# Pairing a minibinder with an exposed strand of a sensor histidine kinase

An exposed β-strand poses an awkward chemical problem. Its backbone offers hydrogen bonds that water already satisfies, so a binder must replace them with good geometry while fitting its side chains to the surrounding surface. In this target, a sensor histidine kinase sequence from Gammaproteobacteria, the strand lay between a nonpolar helix face and a scattering of charged residues.

Target sequence: MSKLAPALKERVDLTALVAELPLLFSHRVITLNGPRPLMASLDRVQIHQLLINLIKNADESMGSSADSIDIEWAEEKGRLLITILDRGVGLTNPKNLFVPFYTTKPNGTGIGLILCRQIAESHGGYLSLENRYEQTGCKVTINLPLQSPA

Starting minibinder, 88 residues: MSEEEKKIEKLRERIREKFEELAEKYKEEGVDVELEEEEEIEIEEPPVAGPGFYFVLGGKVIVIRFPEENADEISKEFKKVIREVLEE

All structures and binding outcomes here were computed, and none was backed by experiment.

In the starting model, the binder's second strand ran along the target, with backbone hydrogen bonds from binder Gly50, Gly52, Tyr54, Val56 and the following loop's Gly58 to target Arg36, Gly34, Leu32, Ile30 and Ser26, respectively. Another binder loop and both binder helices added side-chain contacts. A script chose the swaps for each candidate and applied them to the running best, initially the starting design.

## The pairing strand and its neighbours

Introducing I41F, G52F and Y54K into the binder greatly decreased its predicted affinity. Binder loop residue 41 lost its contact with target Ala19. On the binder's strand, Phe52 reached target Thr15, Arg36 and Trp73, but its backbone bonded to target Asn33 in place of Gly34. Binder Lys54 kept the tyrosine's contacts with target Leu32. The new aromatic packing apparently could not offset the other changes.

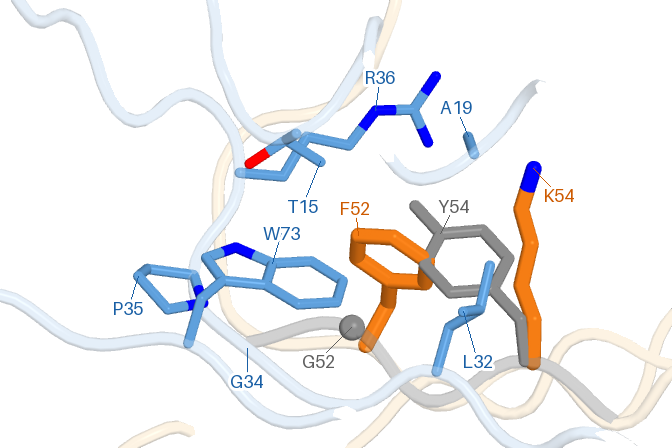
G52F and Y54K near target Thr15, Leu32, Arg36 and Trp73, with old side chains gray, new ones orange and target residues blue. These views use one predicted model apiece and draw its polar contacts as dashes; only those that persist from model to model count as bonds in the text.

Per the model, F53L with G59N probably impaired recognition of the target severely. Binder Phe53 had rested on target Thr31 and Asn33, while binder Gly59 had only grazed target Ser26. No reliable placement emerged, so the cause was uncertain: losing either the flat ring or the loop glycine's flexibility could have mattered.

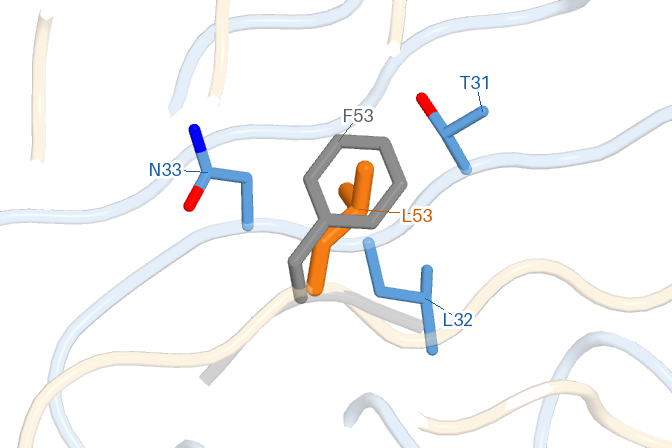
F53L overlaid in the running best's pose, beside target Thr31, Leu32 and Asn33.

Against the running best, the F53W and V56F variant lost heavily on predicted affinity. These strand positions had covered target Thr31, Asn33 and Pro22. The binder now docked differently, with its Trp53 on target Ser128 and Glu130 and its Phe56 on target Arg117 and Leu127. Contacts made after such a move say little about what disfavored the original site.

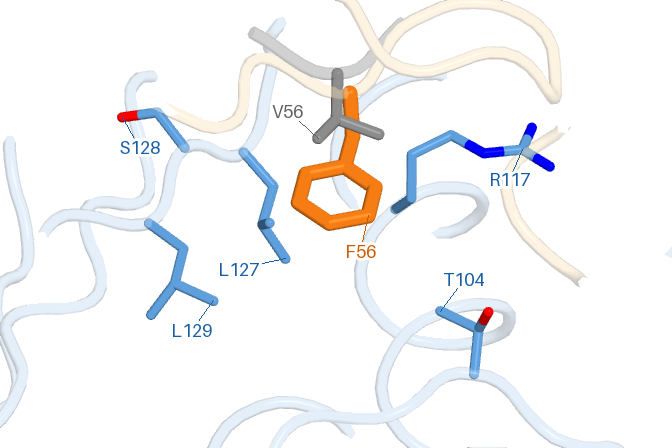
V56F overlaid in the candidate's pose, near target Arg117, Leu127 and Ser128.

With G52S, L57V and G58F, the modelled complex seemed much more loosely bound. Binder Val57 stayed on target Val29, and binder Phe58 spread over target His27, Arg28 and Val29, moving its backbone bond from target Ser26 to Arg28. At the strand's other end, binder positions 50 and 52 lost their bonds to target Arg36 and Gly34. Extra packing may have come at the price of strand pairing.

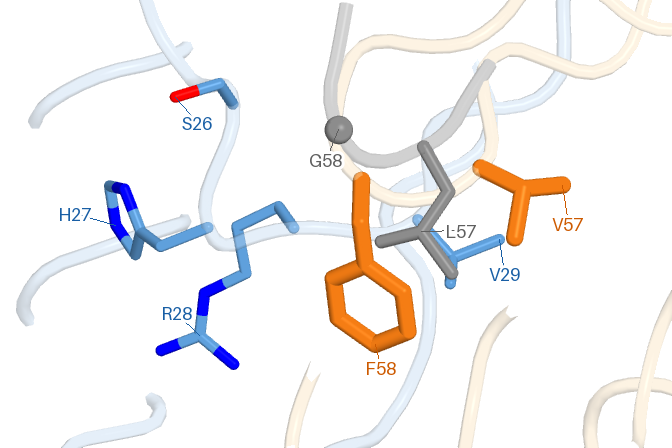
G58F and L57V beside target Ser26, His27, Arg28 and Val29.

With G50L, V56F and R83K, the binder was predicted to bind about as tightly as before. Its Leu50 kept the backbone bond to target Arg36, and its Phe56 extended valine's contact with target Pro22 to Leu23 and Leu32. In the binder's second helix, Lys83 lost arginine's salt bridge to target Asp67 and its packing against target Arg87. A gain and a loss may have cancelled, and the swaps were not kept.

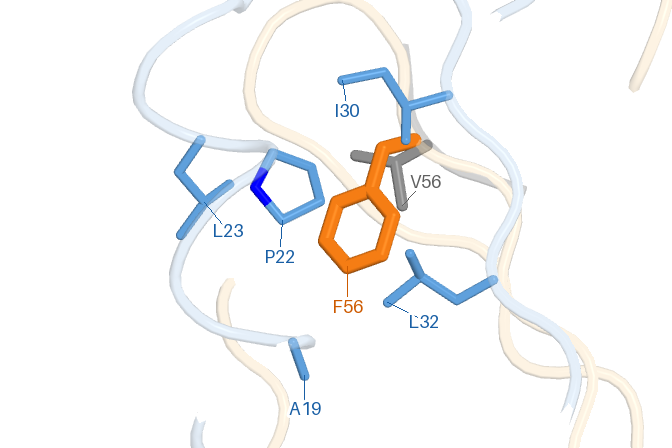
V56F among target Ala19, Pro22, Leu23, Ile30 and Leu32.

## The helices and the middle of the strand

Introducing I8R, R65K and R83E sharply decreased predicted affinity. Ile8, in the binder's first helix, had leaned on target His27, whereas its replacement formed a salt bridge with target Glu121 in a different docking arrangement. Binder Lys65 had no lasting partner, and binder Glu83 sat near the similarly charged target Glu76. Changing several charges may have altered which surface suited the binder.

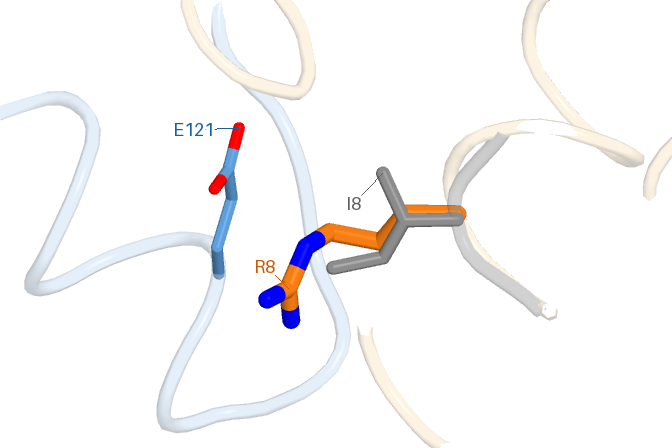
I8R overlaid in the candidate's pose, beside target Glu121.

Per the model, F53I with F55L probably impaired recognition severely. The binder's phenylalanines had covered target Val29, Thr31 and Asn33, along one face of the target strand. The candidate could not be placed with confidence. Although its side chains remained hydrophobic, they may have lacked the breadth to cover that face.

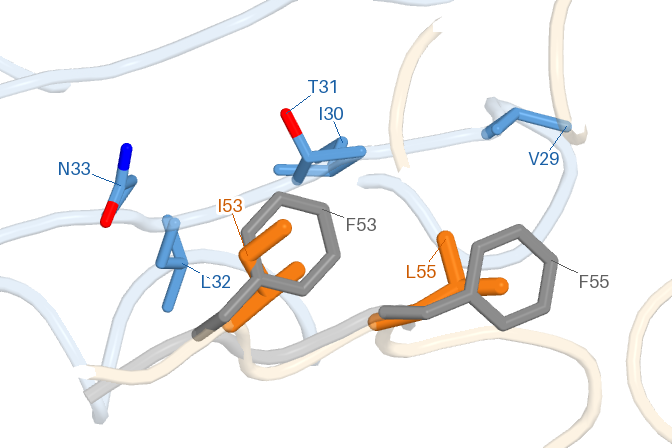
F55L and F53I overlaid in the running best's pose, along target Val29 through Asn33.

## The loop beside the target helix and other flanking contacts

Against the running best, the I43L and R83F variant lost on predicted affinity. The binder docked differently, its loop residue 43 leaving target Ala16 and Ala19 for Phe98. Binder Phe83 lay against target Glu76, Lys77, Arg79 and Leu81. Exchanging a salt-bridging arginine for an exposed ring might have encouraged the move, though neither swap was tested alone.

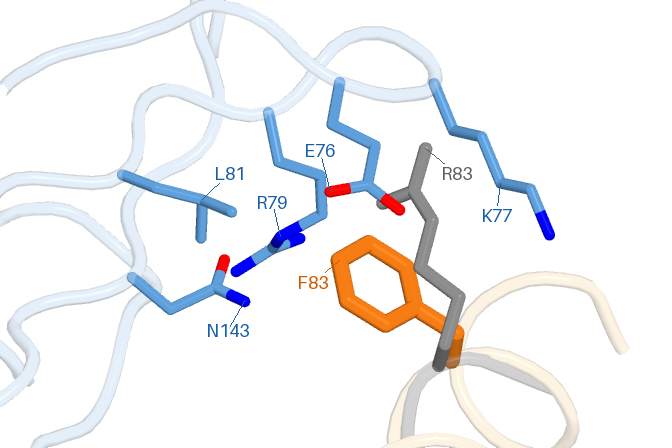
R83F overlaid in the candidate's pose, near target Glu76, Lys77, Arg79 and Leu81.

With I41E, E73K and R83E, the modelled complex seemed far more loosely bound. The binder again adopted another pose, its Glu41 only brushing target Thr104 and Ile114 and its Glu83 lying near target Glu76. Binder position 73 had no stable contact before or after. Glutamates would plausibly be poor partners for the original neighbours, the target's nonpolar Ala19 and acidic Asp67.

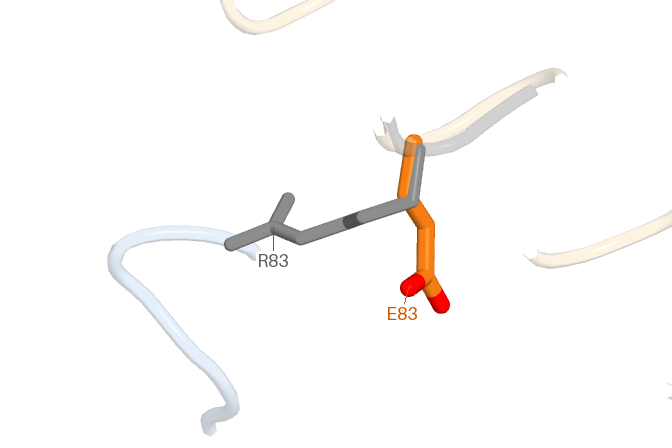
R83E overlaid in the candidate's pose, with no target residue near enough to draw.

With I41V and I43F, the binder was predicted to bind about as tightly as the running best. Its Val41 still touched target Ala19, and its Phe43 still covered target Ala16 and Ala19. These small helix residues seemed to tolerate some variation in their nonpolar partners. Neither swap was carried forward.

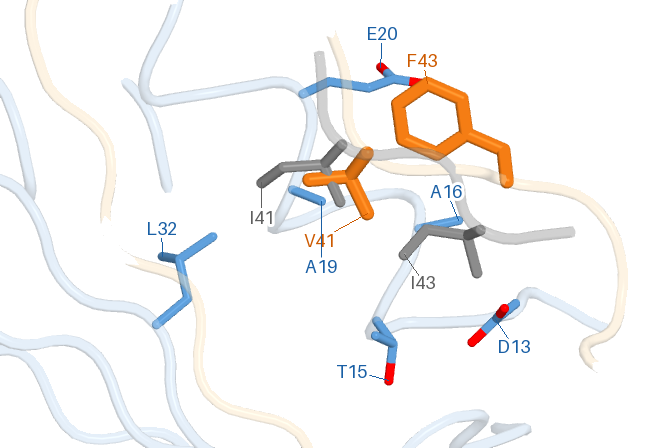
I43F and I41V near target Thr15, Ala16, Ala19 and Glu20.

Introducing A49Y and S75T decreased predicted affinity. Binder loop residue Ala49 had skimmed target Arg36 and Pro37, but tyrosine found no steady partner. Binder Thr75, in the second helix, lost serine's hydrogen bond to target Asn33, and binder Phe53 also lost touch with that residue. Target Arg36 gained a hydrogen bond from binder Tyr54 but lost its backbone bond with binder Gly50, suggesting some fraying of the paired strands.

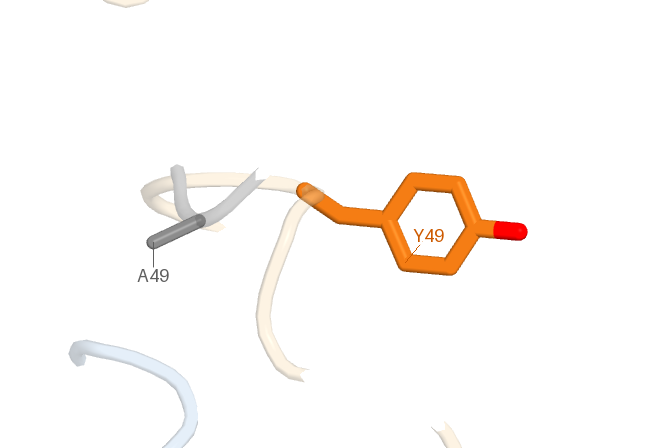
A49Y overlaid in the candidate's pose, with no target residue within drawing range.

Per the model, I41K with A49P probably impaired recognition. Binder Pro49 settled against target Pro37, but the pose shifted, binder Lys41 left target Ala19, and binder Ile43 left target Ala16. A charged side chain was probably a poor substitute for isoleucine on this nonpolar helix face.

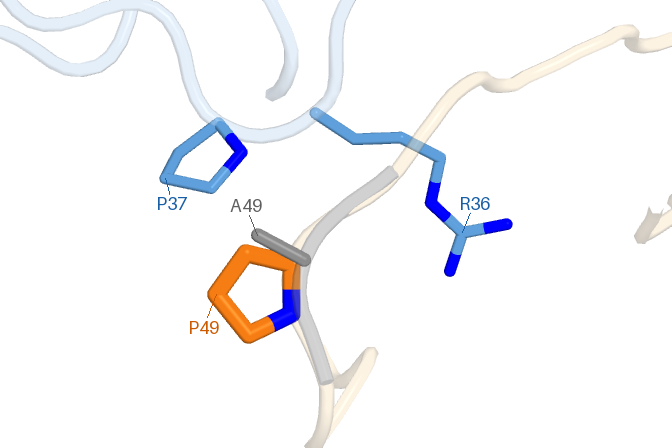
A49P beside target Arg36 and Pro37.

Against the running best, the I8K and G50R variant lost by a wide margin on predicted affinity. In a different pose, binder Lys8 paired with target Glu121, giving up isoleucine's contact with target His27. Binder Arg50 had no consistent partner, where glycine had bonded to target Arg36. Repulsion between those arginines was one possible reason for leaving the site.

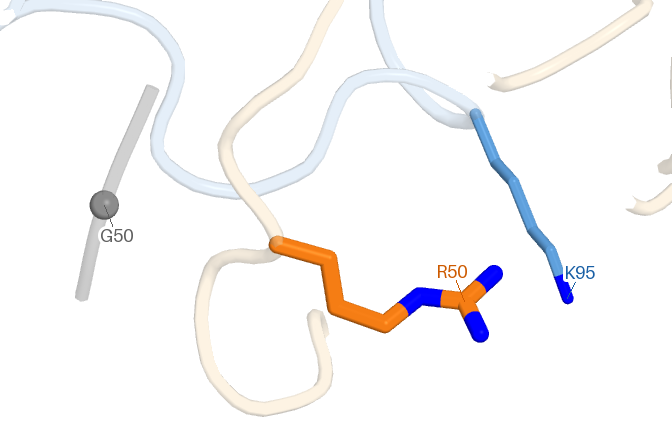
G50R overlaid in the candidate's pose, near target Lys95.

## Both faces of the strand and the charged rim

With E4N, L57Y and R65W, the modelled complex seemed much more loosely bound. Binder Asn4 lost glutamate's contact with target His27. Yet binder Tyr57 added target Arg28 to its contact with Val29, and Trp65, on the binder's third strand, replaced a like-charge encounter with packing against target Arg36. The contacts did not explain so large a decline.

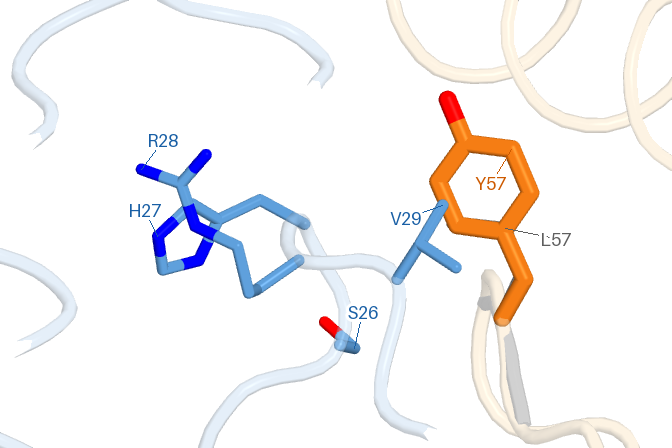
L57Y beside target Ser26, His27, Arg28 and Val29.

With V56F and R65L, the binder was predicted to bind more tightly. Its Phe56 kept the backbone bond to target Ile30 and reached beyond target Pro22 to Ala19 and Leu32. Binder Leu65 lay against target Arg36, where a positive charge had previously faced another. Fuller nonpolar packing and reduced repulsion were both plausible contributors, even though binder Ile43 lost target Ala16 and binder Glu45 approached target Asp13. Both swaps were carried forward in the new running best.

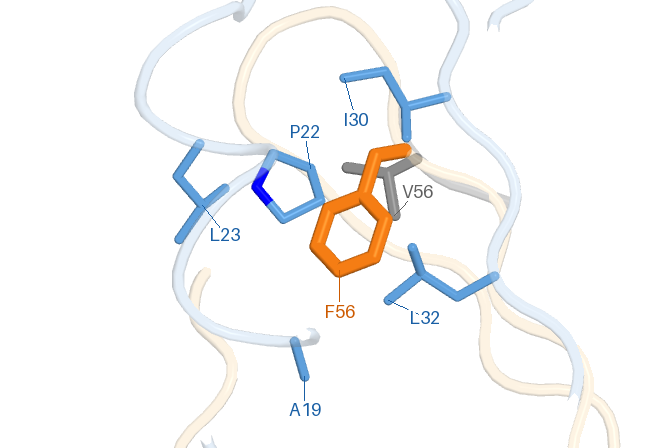
V56F with target Ala19, Pro22, Leu23, Ile30 and Leu32.

Introducing F55M, L57I and G58T into that design greatly decreased its predicted affinity. Binder positions 55 and 57 had flanked target Val29, and binder Gly58 had bonded to target Ser26. No dependable pose remained to inspect. Isoleucine and threonine branch close to the backbone, which might have hindered the turn out of the strand.

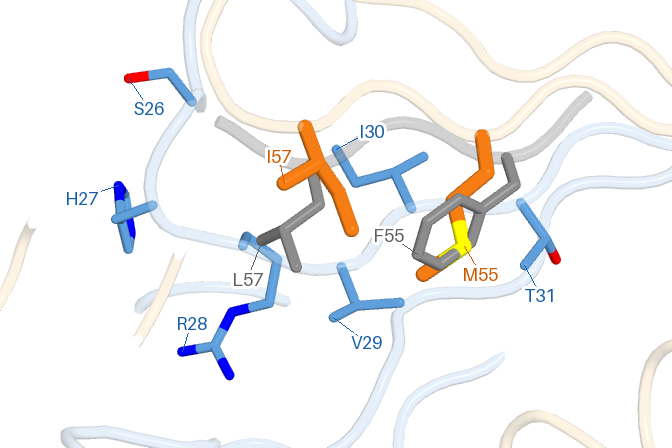
L57I and F55M overlaid in the running best's pose, along target Ser26 through Thr31.

Per the model, K27R, G52V and F55M together probably enhanced recognition. Binder Val52 preserved the backbone bond to target Gly34 and added packing on target Arg36, while binder Met55 maintained the contact with target Val29. Position 27, in the binder's first helix, had no steady contact either way. Target Arg36 gained packing from binder Pro47 while losing it from Leu65, and lost a backbone hydrogen bond from binder Pro51. Target Asn33 gained contacts from binder Ser75 and Lys79. Valine's preference for strands may have helped, but no swap was isolated. All three joined the running best.

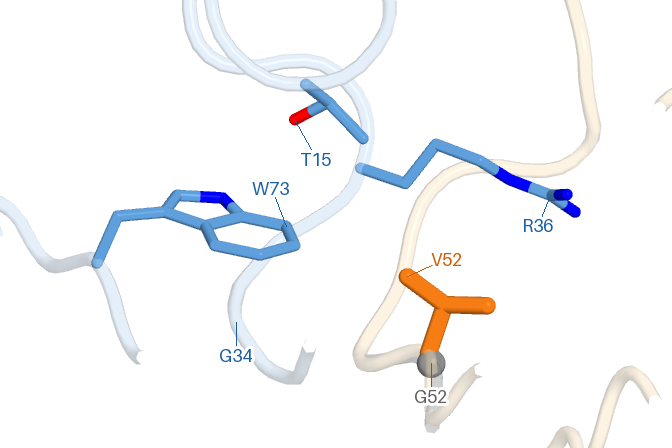
G52V near target Thr15, Gly34, Arg36 and Trp73.

Against the running best, the A49P, L65R and R83E variant roughly tied on predicted affinity. Binder Glu83 formed a salt bridge with target Arg87, relieving one like-charge pairing but creating another with target Asp70. Binder Arg65 again faced target Arg36, binder Pro49 remained marginal, and target Asn33 lost its newly gained contacts. These effects may have balanced, and the swaps were not kept.

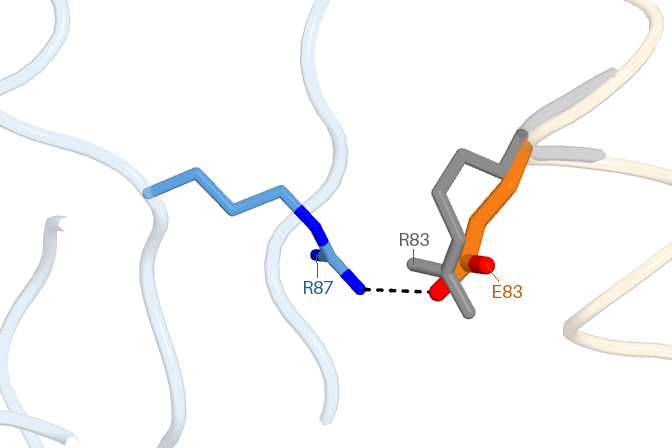
R83E beside target Arg87.

With V52K and K79H, the modelled complex seemed far more loosely bound. Binder Lys79 had hydrogen-bonded to target Asn33 and formed a salt bridge with target Glu72, which a mostly neutral histidine would struggle to preserve. Binder Lys52 would also have brought positive charge beside target Arg36. The binder instead docked elsewhere, its Lys52 bonding to target Asn131 through the backbone and its His79 meeting target Glu130 and Thr141.

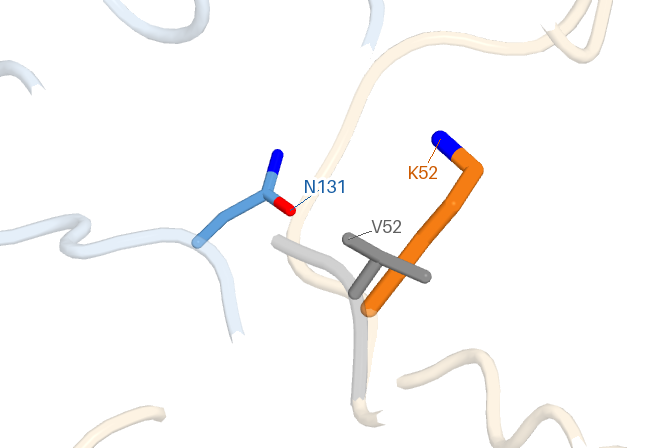
V52K overlaid in the candidate's pose, beside target Asn131.

## The whole interface

The best design overall carried K27R, G52V, F55M, V56F and R65L. Its interface was confidently modelled, and its predicted binding was far better than that of the start.

Final sequence: MSEEEKKIEKLRERIREKFEELAEKYREEGVDVELEEEEEIEIEEPPVAGPVFYMFLGGKVIVILFPEENADEISKEFKKVIREVLEE

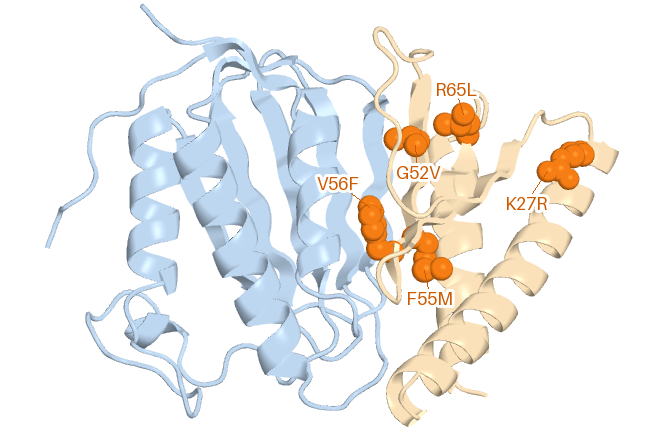
The final complex, with the target pale blue, the binder pale orange and side chains that differ from the start shown as orange spheres.

The predictions favored an intact backbone pairing from binder positions 50, 52, 54, 56 and 58 to target Arg36, Gly34, Leu32, Ile30 and Ser26. Along it, the preferred binder had a compact valine at 52, an aromatic ring at 56 against the target's Ala19, Pro22, Leu23 and Leu32, and nonpolar residues at 55 and 57 around target Val29. Binder Tyr54 covered target Leu32, and binder Phe53 covered target Thr31 and Asn33.

Around the strand, the predictions favored aliphatic side chains at binder positions 8 and 41, against target His27 and Ala19, along with binder Ser75 beside target Asn33 and binder Lys79 paired with target Glu72. Leucine at binder position 65 avoided a like charge near target Arg36, although arginine was tolerated in one combination. The preference at binder position 83 seemed to depend on context.

The changes to avoid were those that repeatedly accompanied weaker predicted binding: replacing binder Phe53, Leu57 or Gly58, placing charge at binder positions 8 or 41, and adding bulk at the expense of the backbone pairing. Because the swaps always came in groups, each of these preferences remained an inference.